# Shaping an antibody interface on Protein yippee-like

The antibody Fv studied here covers a patch of Protein yippee-like built from beta strands and adjoining loops. This surface offers exposed backbone for hydrogen bonding, a cluster of leucines, and several polar or charged side chains. All structures and binding effects described here are computed predictions, and none has been measured.

Target sequence: QPRLTRGATFRSYLPRCHRTYSCVHCRAHLAKHDELISKSFQGSHGRAYLFNSVVNVGCGPAEQRLLLTGLHSVADIFCESCKTTLGWKYEQAFETSQKYKEGKYIIEMSHMVKDNGWD

Starting antibody: VH: EVQLVQSGAEVKKPGSSVKVSCKASGGSFRNSTISWVRQAPGQGLEWMGGIILILGTTNYAQKFQGRVTITADESTSTAYMELSSLRSEDTAVYYCARENLKGYWINLGIMSWGQGTLVTVSS VL: NFMLTQPHSVSESPGKTVTISCTRSSGSIGRNSVYWYQQRPGSAPTTVIYRTTYRPSGVPDRFSGSIDSSSNSASLTISGLKTEDEADYYCQSFDFSLLIGVFGGGTKLTVL

Here is the predicted structure of the unmutated complex.
């Protein structure tokens, strides 16, 4: 609801929606919707989301894997709290066009739930 | 489930060629990496080559480059390995082997093995 | 090109633990997947470890895979050995620049 006013009077507080995603198993917070880069990825169980940053995740060892877009180095990621598998982190992309993924996280939709700030 | 069924045993003369078929069932054939591995009597496993179907690429071990051809027919879900200029040293059991794509990941390993095809090269 | 070196044979008593090593001659084993295959006499191989540490469905949890980066080696560890574990074991790793897989020479496990 856009109702902010500012000036000589106290501005109205704008509602802020902090939409978040949490682990489906233990409900630990994993990511904010504001950190979502893309919904156009695929995991083993359907769609996967690419995030700029995540919290409460641990990483396994990085290993090389081949995608249609070329060779990548990725590490599986797990919920730090309950150890459920979440997706992977891109450690390195060997094709220049794919380097935008480096340092970013994939979480499969089947492993997360929408938590706060959603209707 | 995933199953690989290979063509039957063959006896070949030196200098000839052999073509072994490998029919896959279960899962998407296009999402497979198919490898060919041989094992001479009393010897270990030897990777010959493979085909990454989703990419349409083939790769061969240097030892077999020029003598081996790996192809696939998506309409019949069948991969083929042809080895030419056969020698007695090519007597072996030839396996086809498969791993399916996981998500978008292309794997080069093996999760399913065919039953093997004995090729005997003798004069 | 790289080689994978395995011991030719290992033996151990039922109930004990054995570790089979797989040492890579060049390039990092830790940056590449490692697969392990079991082959009983007269049979096609079966996969017991994929992607370094994972077990296929139906493989007992007494089979495990690991990496030691300092020695550039992978290991297959089989605990609680059973006579049915007697087989040949092969490791495989990869050269992603050539898109090929390389097998180790194999290890005969004897359970006495």
């Amino acid at each position: 609801q856009p109702r902010l006013t500012r000036g000589a009077t106290f501005r109205s507080y704008l509602p802020r929606c902090h939409r978040t995603y949490s682990c489906v198993h233990c409900r630990a917070h994993l990511a904010k919707h504001d950190e979502l880069i893309s919904k156009s990825f695929q995991g083993s169980h359907g769609r996967a989301y690419l995030f700029n940053s995540v919290v409460n995740v641990g990483c396994g060892p990085a290993e090389q894997r081949l995608l249609l877009t070329g060779l990548h180095s990725v590490a599986d990621i797990f919920c730090e709290s309950c150890k459920t598998t979440l997706g992977w982190k891109y450690e390195q992309a060997f094709e220049t066009s794919q380097k935008y993924k480096e340092g970013k996280y994939i979480i499969e939709m089947s492993h997360m739930v929408k938590d706060n700030g959603w209707d | 489930e995933v199953q690989l069924v290979q063509s039957g045993a063959e006896v070949k003369k030196p200098g000839s060629s052999v073509k072994v078929s490998c029919k896959a069932s279960g899962g998407s054939f296009r999402n497979s990496t198919i490898s060919w591995v041989r094992q001479a009597p009393g010897q270990g496993l030897e990777w010959m080559g493979g085909i990454i179907l989703i990419l349409g690429t083939t790769n061969y071990a240097q030892k077999f480059q020029g003598r081996v051809t790996i192809t696939a027919d998506e309409s019949t879900s069948t991969a083929y390995m042809e080895l030419s200029s056969l020698r007695s040293e090519d007597t072996a059991v030839y396996y086809c082997a498969r791993e399916n794509l996981k998500g978008y990941w292309i794997n080069l390993g093996i999760m399913s093995w065919g039953q093997g095809t004995l090729v005997t090269v003798s004069s | 090109n790289f080689m994978l070196t395995q011991p030719h044979s290992v033996s151990e008593s039922p109930g004990k633990t054995v570790t089979i090593s797989c040492t890579r001659s060049s390039g990092s084993i830790g940056r590449n997947s490692v697969y392990w295959y079991q082959q009983r006499p007269g049979s096609a191989p079966t996969t017991v470890i994929y992607r370094t540490t994972y077990r296929p469905s139906g493989v007992p949890d007494r089979f495990s895979g690991s990496i030691d980066s300092s020695s550039n080696s992978a290991s297959l560890t089989i605990s609680g050995l059973k006579t049915e574990d007697e087989a040949d074991y092969y490791c495989q790793s990869f050269d992603f620049s050539l898109l090929i897989g390389v097998f180790g020479g194999g290890t005969k496990l004897t359970v006495l």

HC and LC mark the antibody's heavy and light chains, and residues without either label belong to the target. Numbering runs sequentially along each chain. Each step modifies the current lead, the best design so far.

## The HC CDR3 loop against the target strands

The first step combines HC Gly103 to Tyr with HC Ile106 to Tyr. The glycine only brushes Gln42, Gly43 and Ser44, while the isoleucine rests against Leu66 and Leu68 and shares a backbone hydrogen bond with Leu66. The pair is predicted to be harmless but brings no gain, so it is not kept. HC Tyr103 makes a backbone hydrogen bond to Ser44, and HC Tyr106 keeps the Leu66 bond but loses the leucine packing. Gains and losses may cancel.

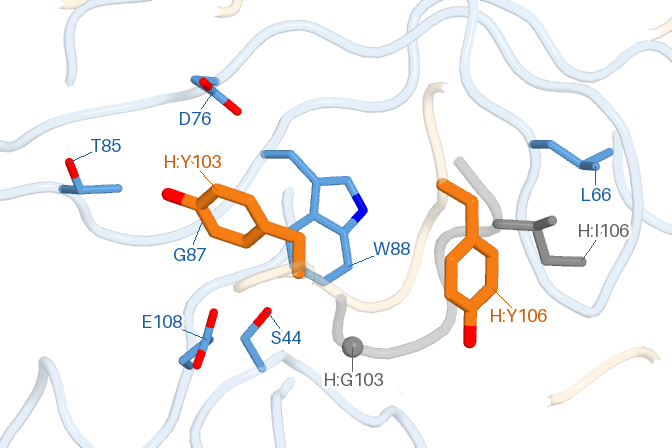
HC Gly103 to Tyr and HC Ile106 to Tyr, with old side chains gray, new ones orange, and target residues including Ser44 and Leu66 blue. Throughout, dashed lines are the polar contacts of just the one model drawn; the description keeps to bonds found in a majority of the models.

Next comes HC Trp105 to Met, replacing a ring that contacts Arg65, Leu67, His72, Val74 and Trp88. Predicted affinity is about the same, and the starting design remains the lead. Methionine retains only Arg65, and a salt bridge between LC Arg51 and Asp76 disappears. The tryptophan's many contacts may be worth less than they appear.

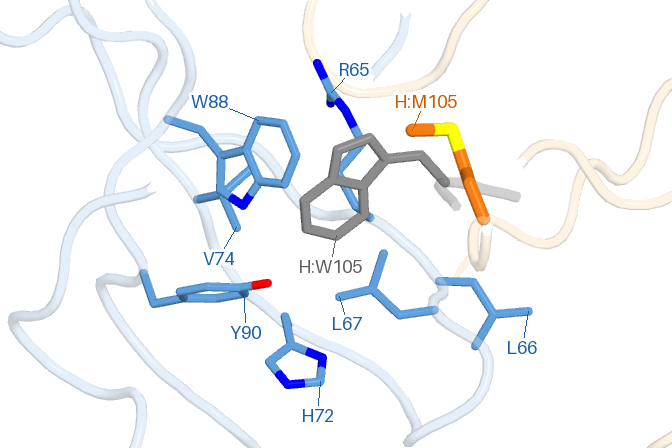
HC Trp105 to Met beside target Arg65, Leu67, His72, Val74 and Trp88.

HC Trp105 to Leu puts a branched side chain among those same neighbors. This too is expected to leave affinity unchanged and is set aside. Leucine touches Arg65 and Leu67, while HC Tyr104 picks up Leu68. A smaller hydrophobic residue apparently suffices here.

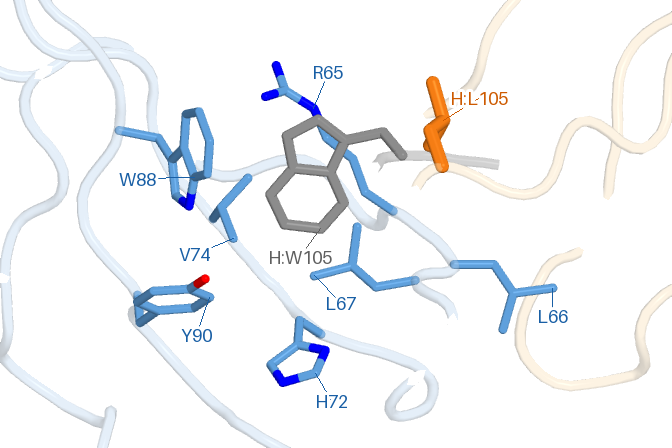
HC Trp105 to Leu, shown with target Arg65, Leu67, Val74 and Trp88.

## The light chain around Gln64

This step pairs LC Asn32 to Asp with LC Phe96 to Arg. The asparagine grazes Gln64, and the phenylalanine lies against it. Together the replacements are predicted to be harmful, and both are dropped. The variant cannot be placed reliably on the target, so its contacts are unknown. Two new charges may be hard to accommodate, but neither can be blamed individually.

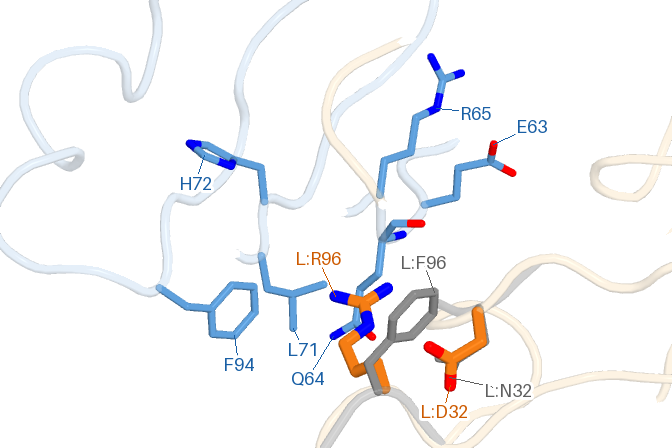
LC Asn32 to Asp and LC Phe96 to Arg, with the variant overlaid on the earlier pose near target Gln64 and Leu71.

LC Phe96 to His changes only the ring lying against Gln64. The predicted effect is neutral, so phenylalanine stays. Histidine contacts Leu71 instead, perhaps trading one modest contact for another.

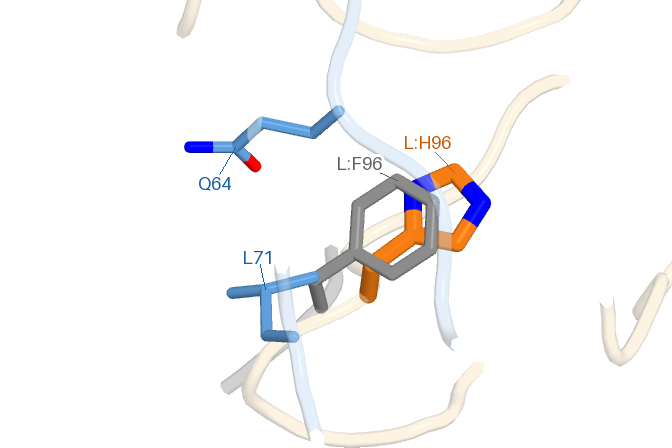
LC Phe96 to His near target Gln64 and Leu71.

## The leucine cluster and Arg65

HC Leu101 to Met alters a CDR3 residue with no consistent target contact. The replacement is expected to enhance affinity, and this variant becomes the current lead. Methionine reaches Leu68, probably because its longer, unbranched side chain spans a gap that leucine cannot, covering hydrophobic surface on the target loop.

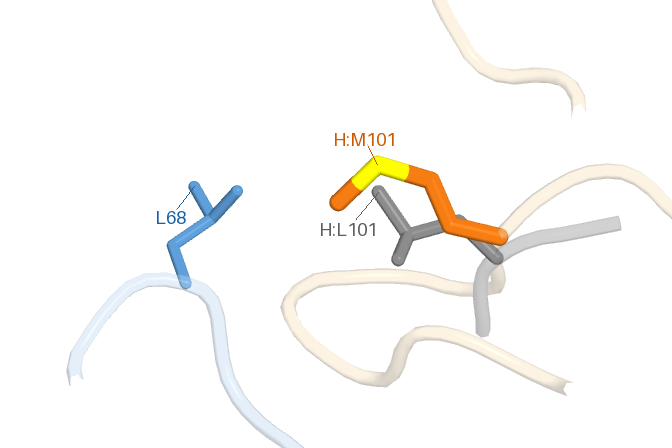
HC Leu101 to Met beside target Leu68.

The following step joins HC Trp105 to Tyr with LC Ile100 to Val. In the current lead, the tryptophan touches Arg65, Leu67, Val74 and Trp88, while the isoleucine has no lasting contact. The combination is predicted to be helpful, and both replacements are carried forward.

HC Tyr105 keeps Arg65 and Leu67, and LC Val100 still has no steady partner on the target. Meanwhile HC Tyr104 leaves Gln42, settles against Arg65 and Val74, and hydrogen bonds to Arg65, although HC Ile106 loses Leu68. Tyrosine may let its neighbor sit better. Smaller size alone cannot explain this, since methionine and leucine give no gain, and the LC replacement may contribute.

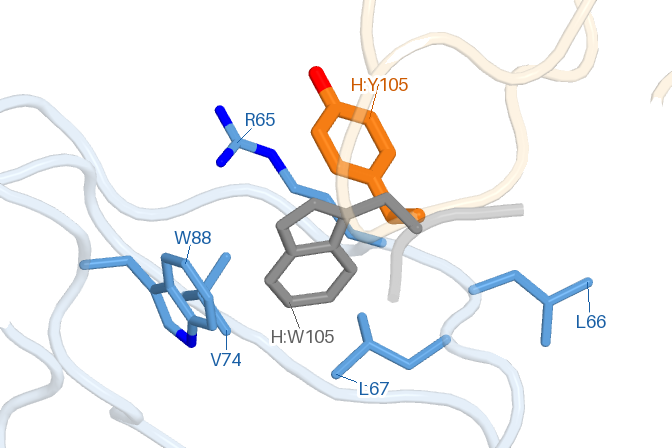
HC Trp105 to Tyr among target Arg65, Leu67, Val74 and Trp88.

LC Phe96 to Tyr adds a hydroxyl to a ring that now contacts Gln64, Leu66 and Leu71. It is expected to reduce affinity and is discarded. Tyrosine keeps both leucines but loses Gln64. Histidine gives up that contact harmlessly in the starting design, so the cost here may come from fitting a polar hydroxyl beside hydrophobic side chains.

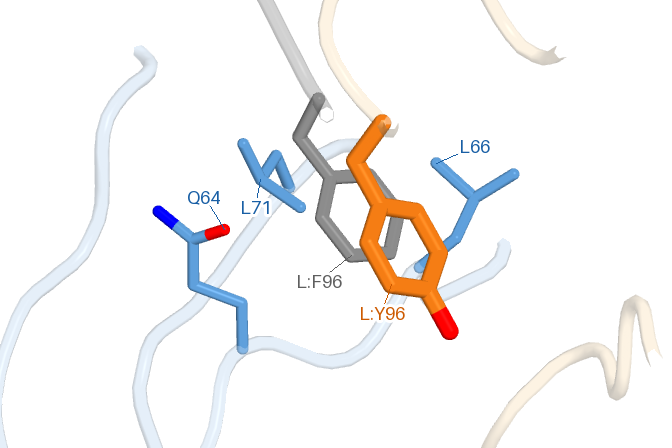
LC Phe96 to Tyr with target Gln64, Leu66 and Leu71.

Next, HC Tyr105 to Trp accompanies LC Gly30 to Arg. The tyrosine leans on Arg65 and Leu67, and the glycine skims Ala62 and Glu63. This pair is predicted to be very harmful, leaving the lead as it is. Tryptophan regains Trp88 and the arginine meets Pro61, but HC Tyr104 returns to Gln42, losing Arg65 and Val74. That reversal suggests that HC position 105 influences its neighbor, though replacing a flexible glycine could also be costly.

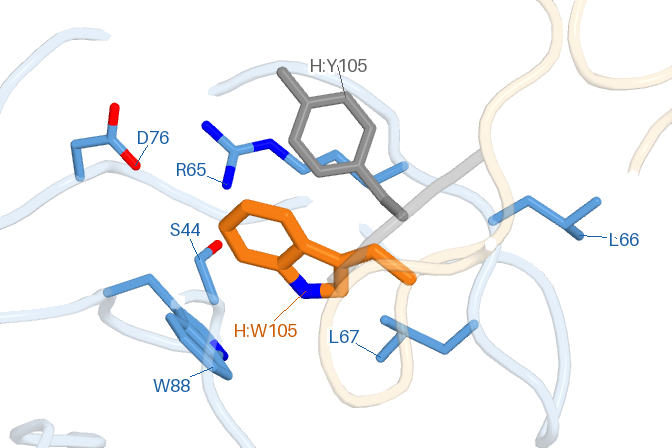
HC Tyr105 to Trp near target Arg65, Leu67 and Trp88.

HC Tyr104 to Phe removes the hydroxyl from a residue that hydrogen bonds to Arg65 and nestles among Arg65, Leu67, Val74 and Trp88. Reduced affinity is expected, so tyrosine is retained. Phenylalanine lacks the hydrogen bond and touches only Gln42 and Leu67. Because nothing else is replaced, this step points to the hydroxyl, which probably holds the ring in place.

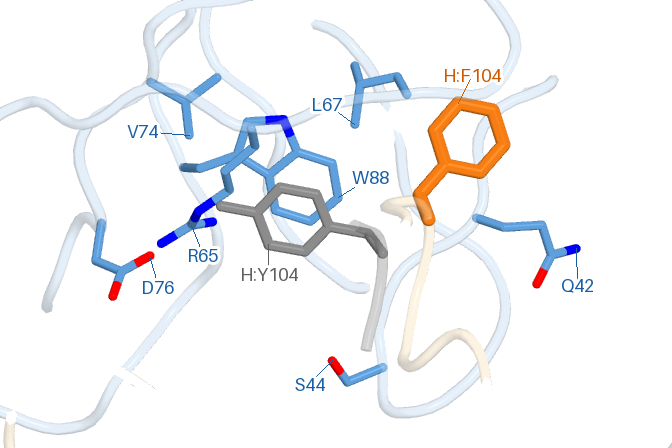
HC Tyr104 to Phe, with target Gln42, Arg65, Leu67, Val74 and Trp88.

## The flanks near Leu68 and Glu63

HC Ile54 to Trp is tried with LC Ser33 to His. The isoleucine, in CDR2, contacts Leu68, and the serine, in CDR1, hydrogen bonds to Glu63. The pair is expected to reduce affinity sharply and is not adopted. Histidine preserves the Glu63 bond, while tryptophan spreads over Leu66, Leu67 and Leu68 and bonds to the backbone of the latter two. These richer contacts do not explain the result. Added bulk may disturb CDR3, where HC Tyr104 loses Val74 and HC Ile106 loses its packing against Leu66.

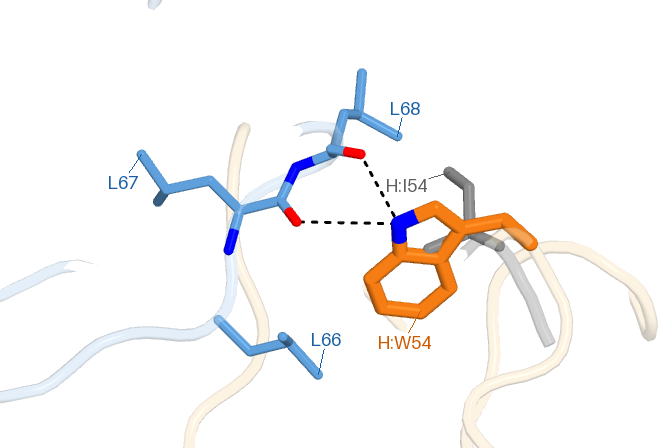
HC Ile54 to Trp by target Leu66, Leu67 and Leu68, with the old binder overlaid on the new pose.

LC Gly30 to Asn adds a small polar side chain where glycine just reaches Ala62 and Glu63. It is predicted to be harmless, without displacing the lead. Asparagine stays equally peripheral, so glycine does not seem essential. HC Tyr104 loses Val74 here too, suggesting that this contact alone is dispensable.

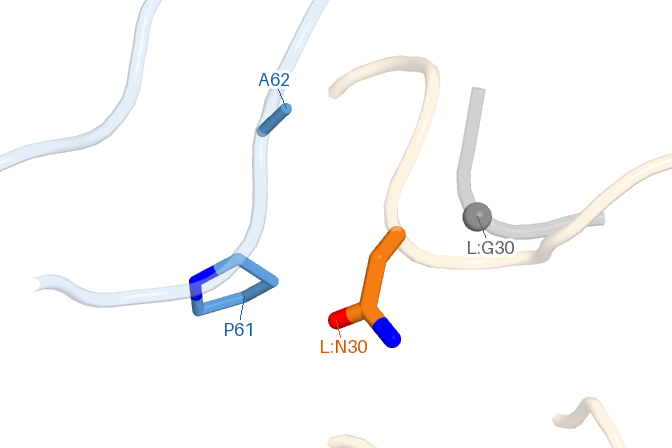
LC Gly30 to Asn near target Pro61 and Ala62.

Another step couples HC Met101 to Tyr with LC Arg31 to His. The methionine touches Leu68, while the arginine lies along Gln64 and shares a backbone hydrogen bond with it. The prediction is strongly harmful, and neither replacement is kept. Tyrosine makes no stable contact, histidine retains only the backbone bond, and HC Tyr104 again abandons Arg65 and Val74 for Gln42. Rings may fit these sites less well than long, flexible chains, but the two effects cannot be separated.

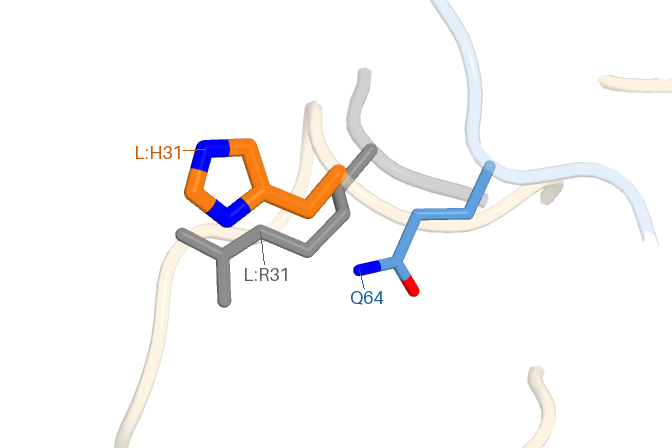
LC Arg31 to His beside target Gln64.

## The heavy chain around Leu66

HC Ile106 to Met changes a residue that meets Leu66 through both side-chain packing and a backbone hydrogen bond. Predicted to be helpful, it enters the current lead. The backbone bond persists, although methionine itself does not pack against Leu66. Instead, HC Ile52 reaches Leu66 and HC Leu55 reaches Gly70. Removing a branch close to the backbone may let CDR2 settle against the target.

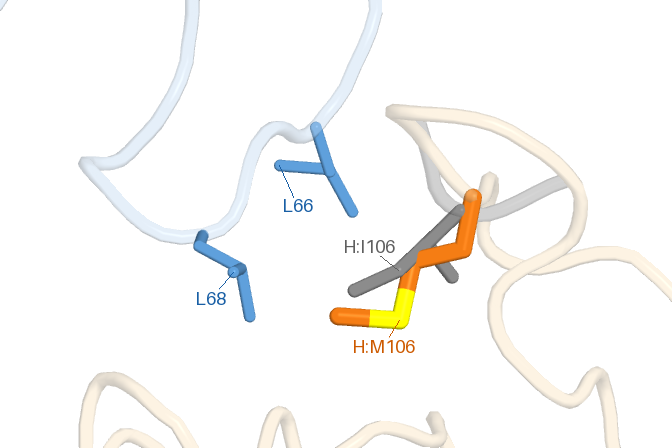
HC Ile106 to Met with target Leu66 and Leu68.

HC Asn107 to Gln lengthens an amide side chain in faint contact with Gln64, Arg65 and Leu66. No real change in affinity is expected, and asparagine stays. Glutamine hydrogen bonds to the Gln64 backbone and LC Ser33 gains a backbone bond to Glu63, but HC Ile52 loses Leu66. New hydrogen bonds may yield little when they merely replace bonds to water.

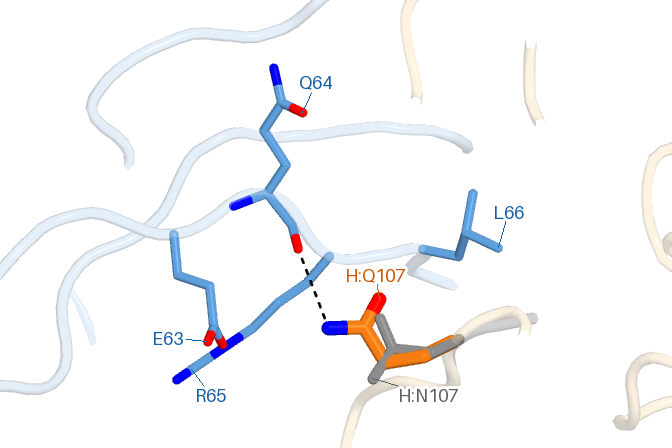
HC Asn107 to Gln alongside target Glu63, Gln64, Arg65 and Leu66.

HC Ile52 to Trp is combined with HC Gly103 to Gln. The isoleucine sits against Leu66, and the glycine grazes Ser44. Affinity is expected to be greatly reduced, so the lead stands. Tryptophan covers Leu66 and Leu67, while glutamine makes only glancing contacts. HC Ile54 and HC Met101 both lose Leu68, and HC Leu55 shifts there from Gly70. Either enlargement could be upsetting the fit around the leucine loop.

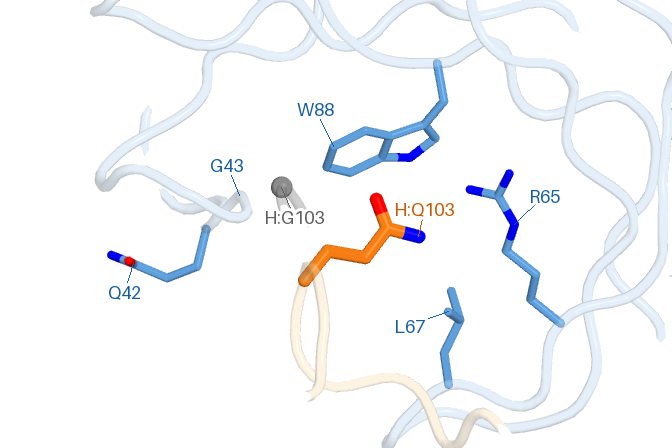
HC Gly103 to Gln near target Gln42, Gly43 and Arg65, with the old binder overlaid on the new pose.

## The interface as a whole

The best design carries HC Leu101 to Met, HC Trp105 to Tyr, HC Ile106 to Met and LC Ile100 to Val. Together they are expected to enhance affinity greatly over the starting antibody.

Final antibody: VH: EVQLVQSGAEVKKPGSSVKVSCKASGGSFRNSTISWVRQAPGQGLEWMGGIILILGTTNYAQKFQGRVTITADESTSTAYMELSSLRSEDTAVYYCARENMKGYYMNLGIMSWGQGTLVTVSS VL: NFMLTQPHSVSESPGKTVTISCTRSSGSIGRNSVYWYQQRPGSAPTTVIYRTTYRPSGVPDRFSGSIDSSSNSASLTISGLKTEDEADYYCQSFDFSLLVGVFGGGTKLTVL

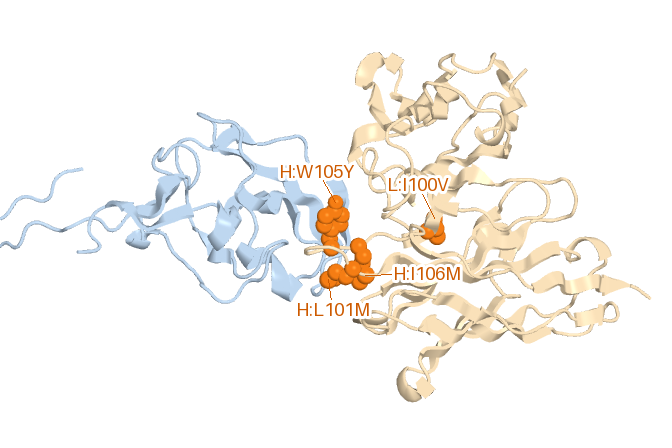
The final complex, with the target pale blue, the antibody pale orange, and side chains that differ from the start as orange spheres.

The predictions favor a binder that grips the target's backbone, through HC Met106 at Leu66 and LC Arg31 at Gln64, and surrounds the leucines with hydrophobic side chains. Flexible methionine suits HC positions 101 and 106, supported by the aliphatic HC Ile52, HC Ile54, HC Leu55 and HC Leu108. HC position 104 favors tyrosine, which bonds to Arg65 while its ring meets Leu67, Val74 and Trp88. HC position 105 tolerates several side chains, with tyrosine favored in the company of LC Val100. LC position 96 suits a ring without a hydroxyl, and the small polar LC Asn32 and LC Ser33 supply hydrogen bonds to Gln64 and Glu63.

The predictions argue against removing the HC Tyr104 hydroxyl or adding one to LC Phe96. With less certainty, because these replacements come in pairs, they also disfavor tryptophan in HC CDR2, rings at HC position 101 and LC position 31, and new charges on the light chain's contact loops. On this surface, they favor side chains that leave their neighbors well seated over those that simply touch more of the target.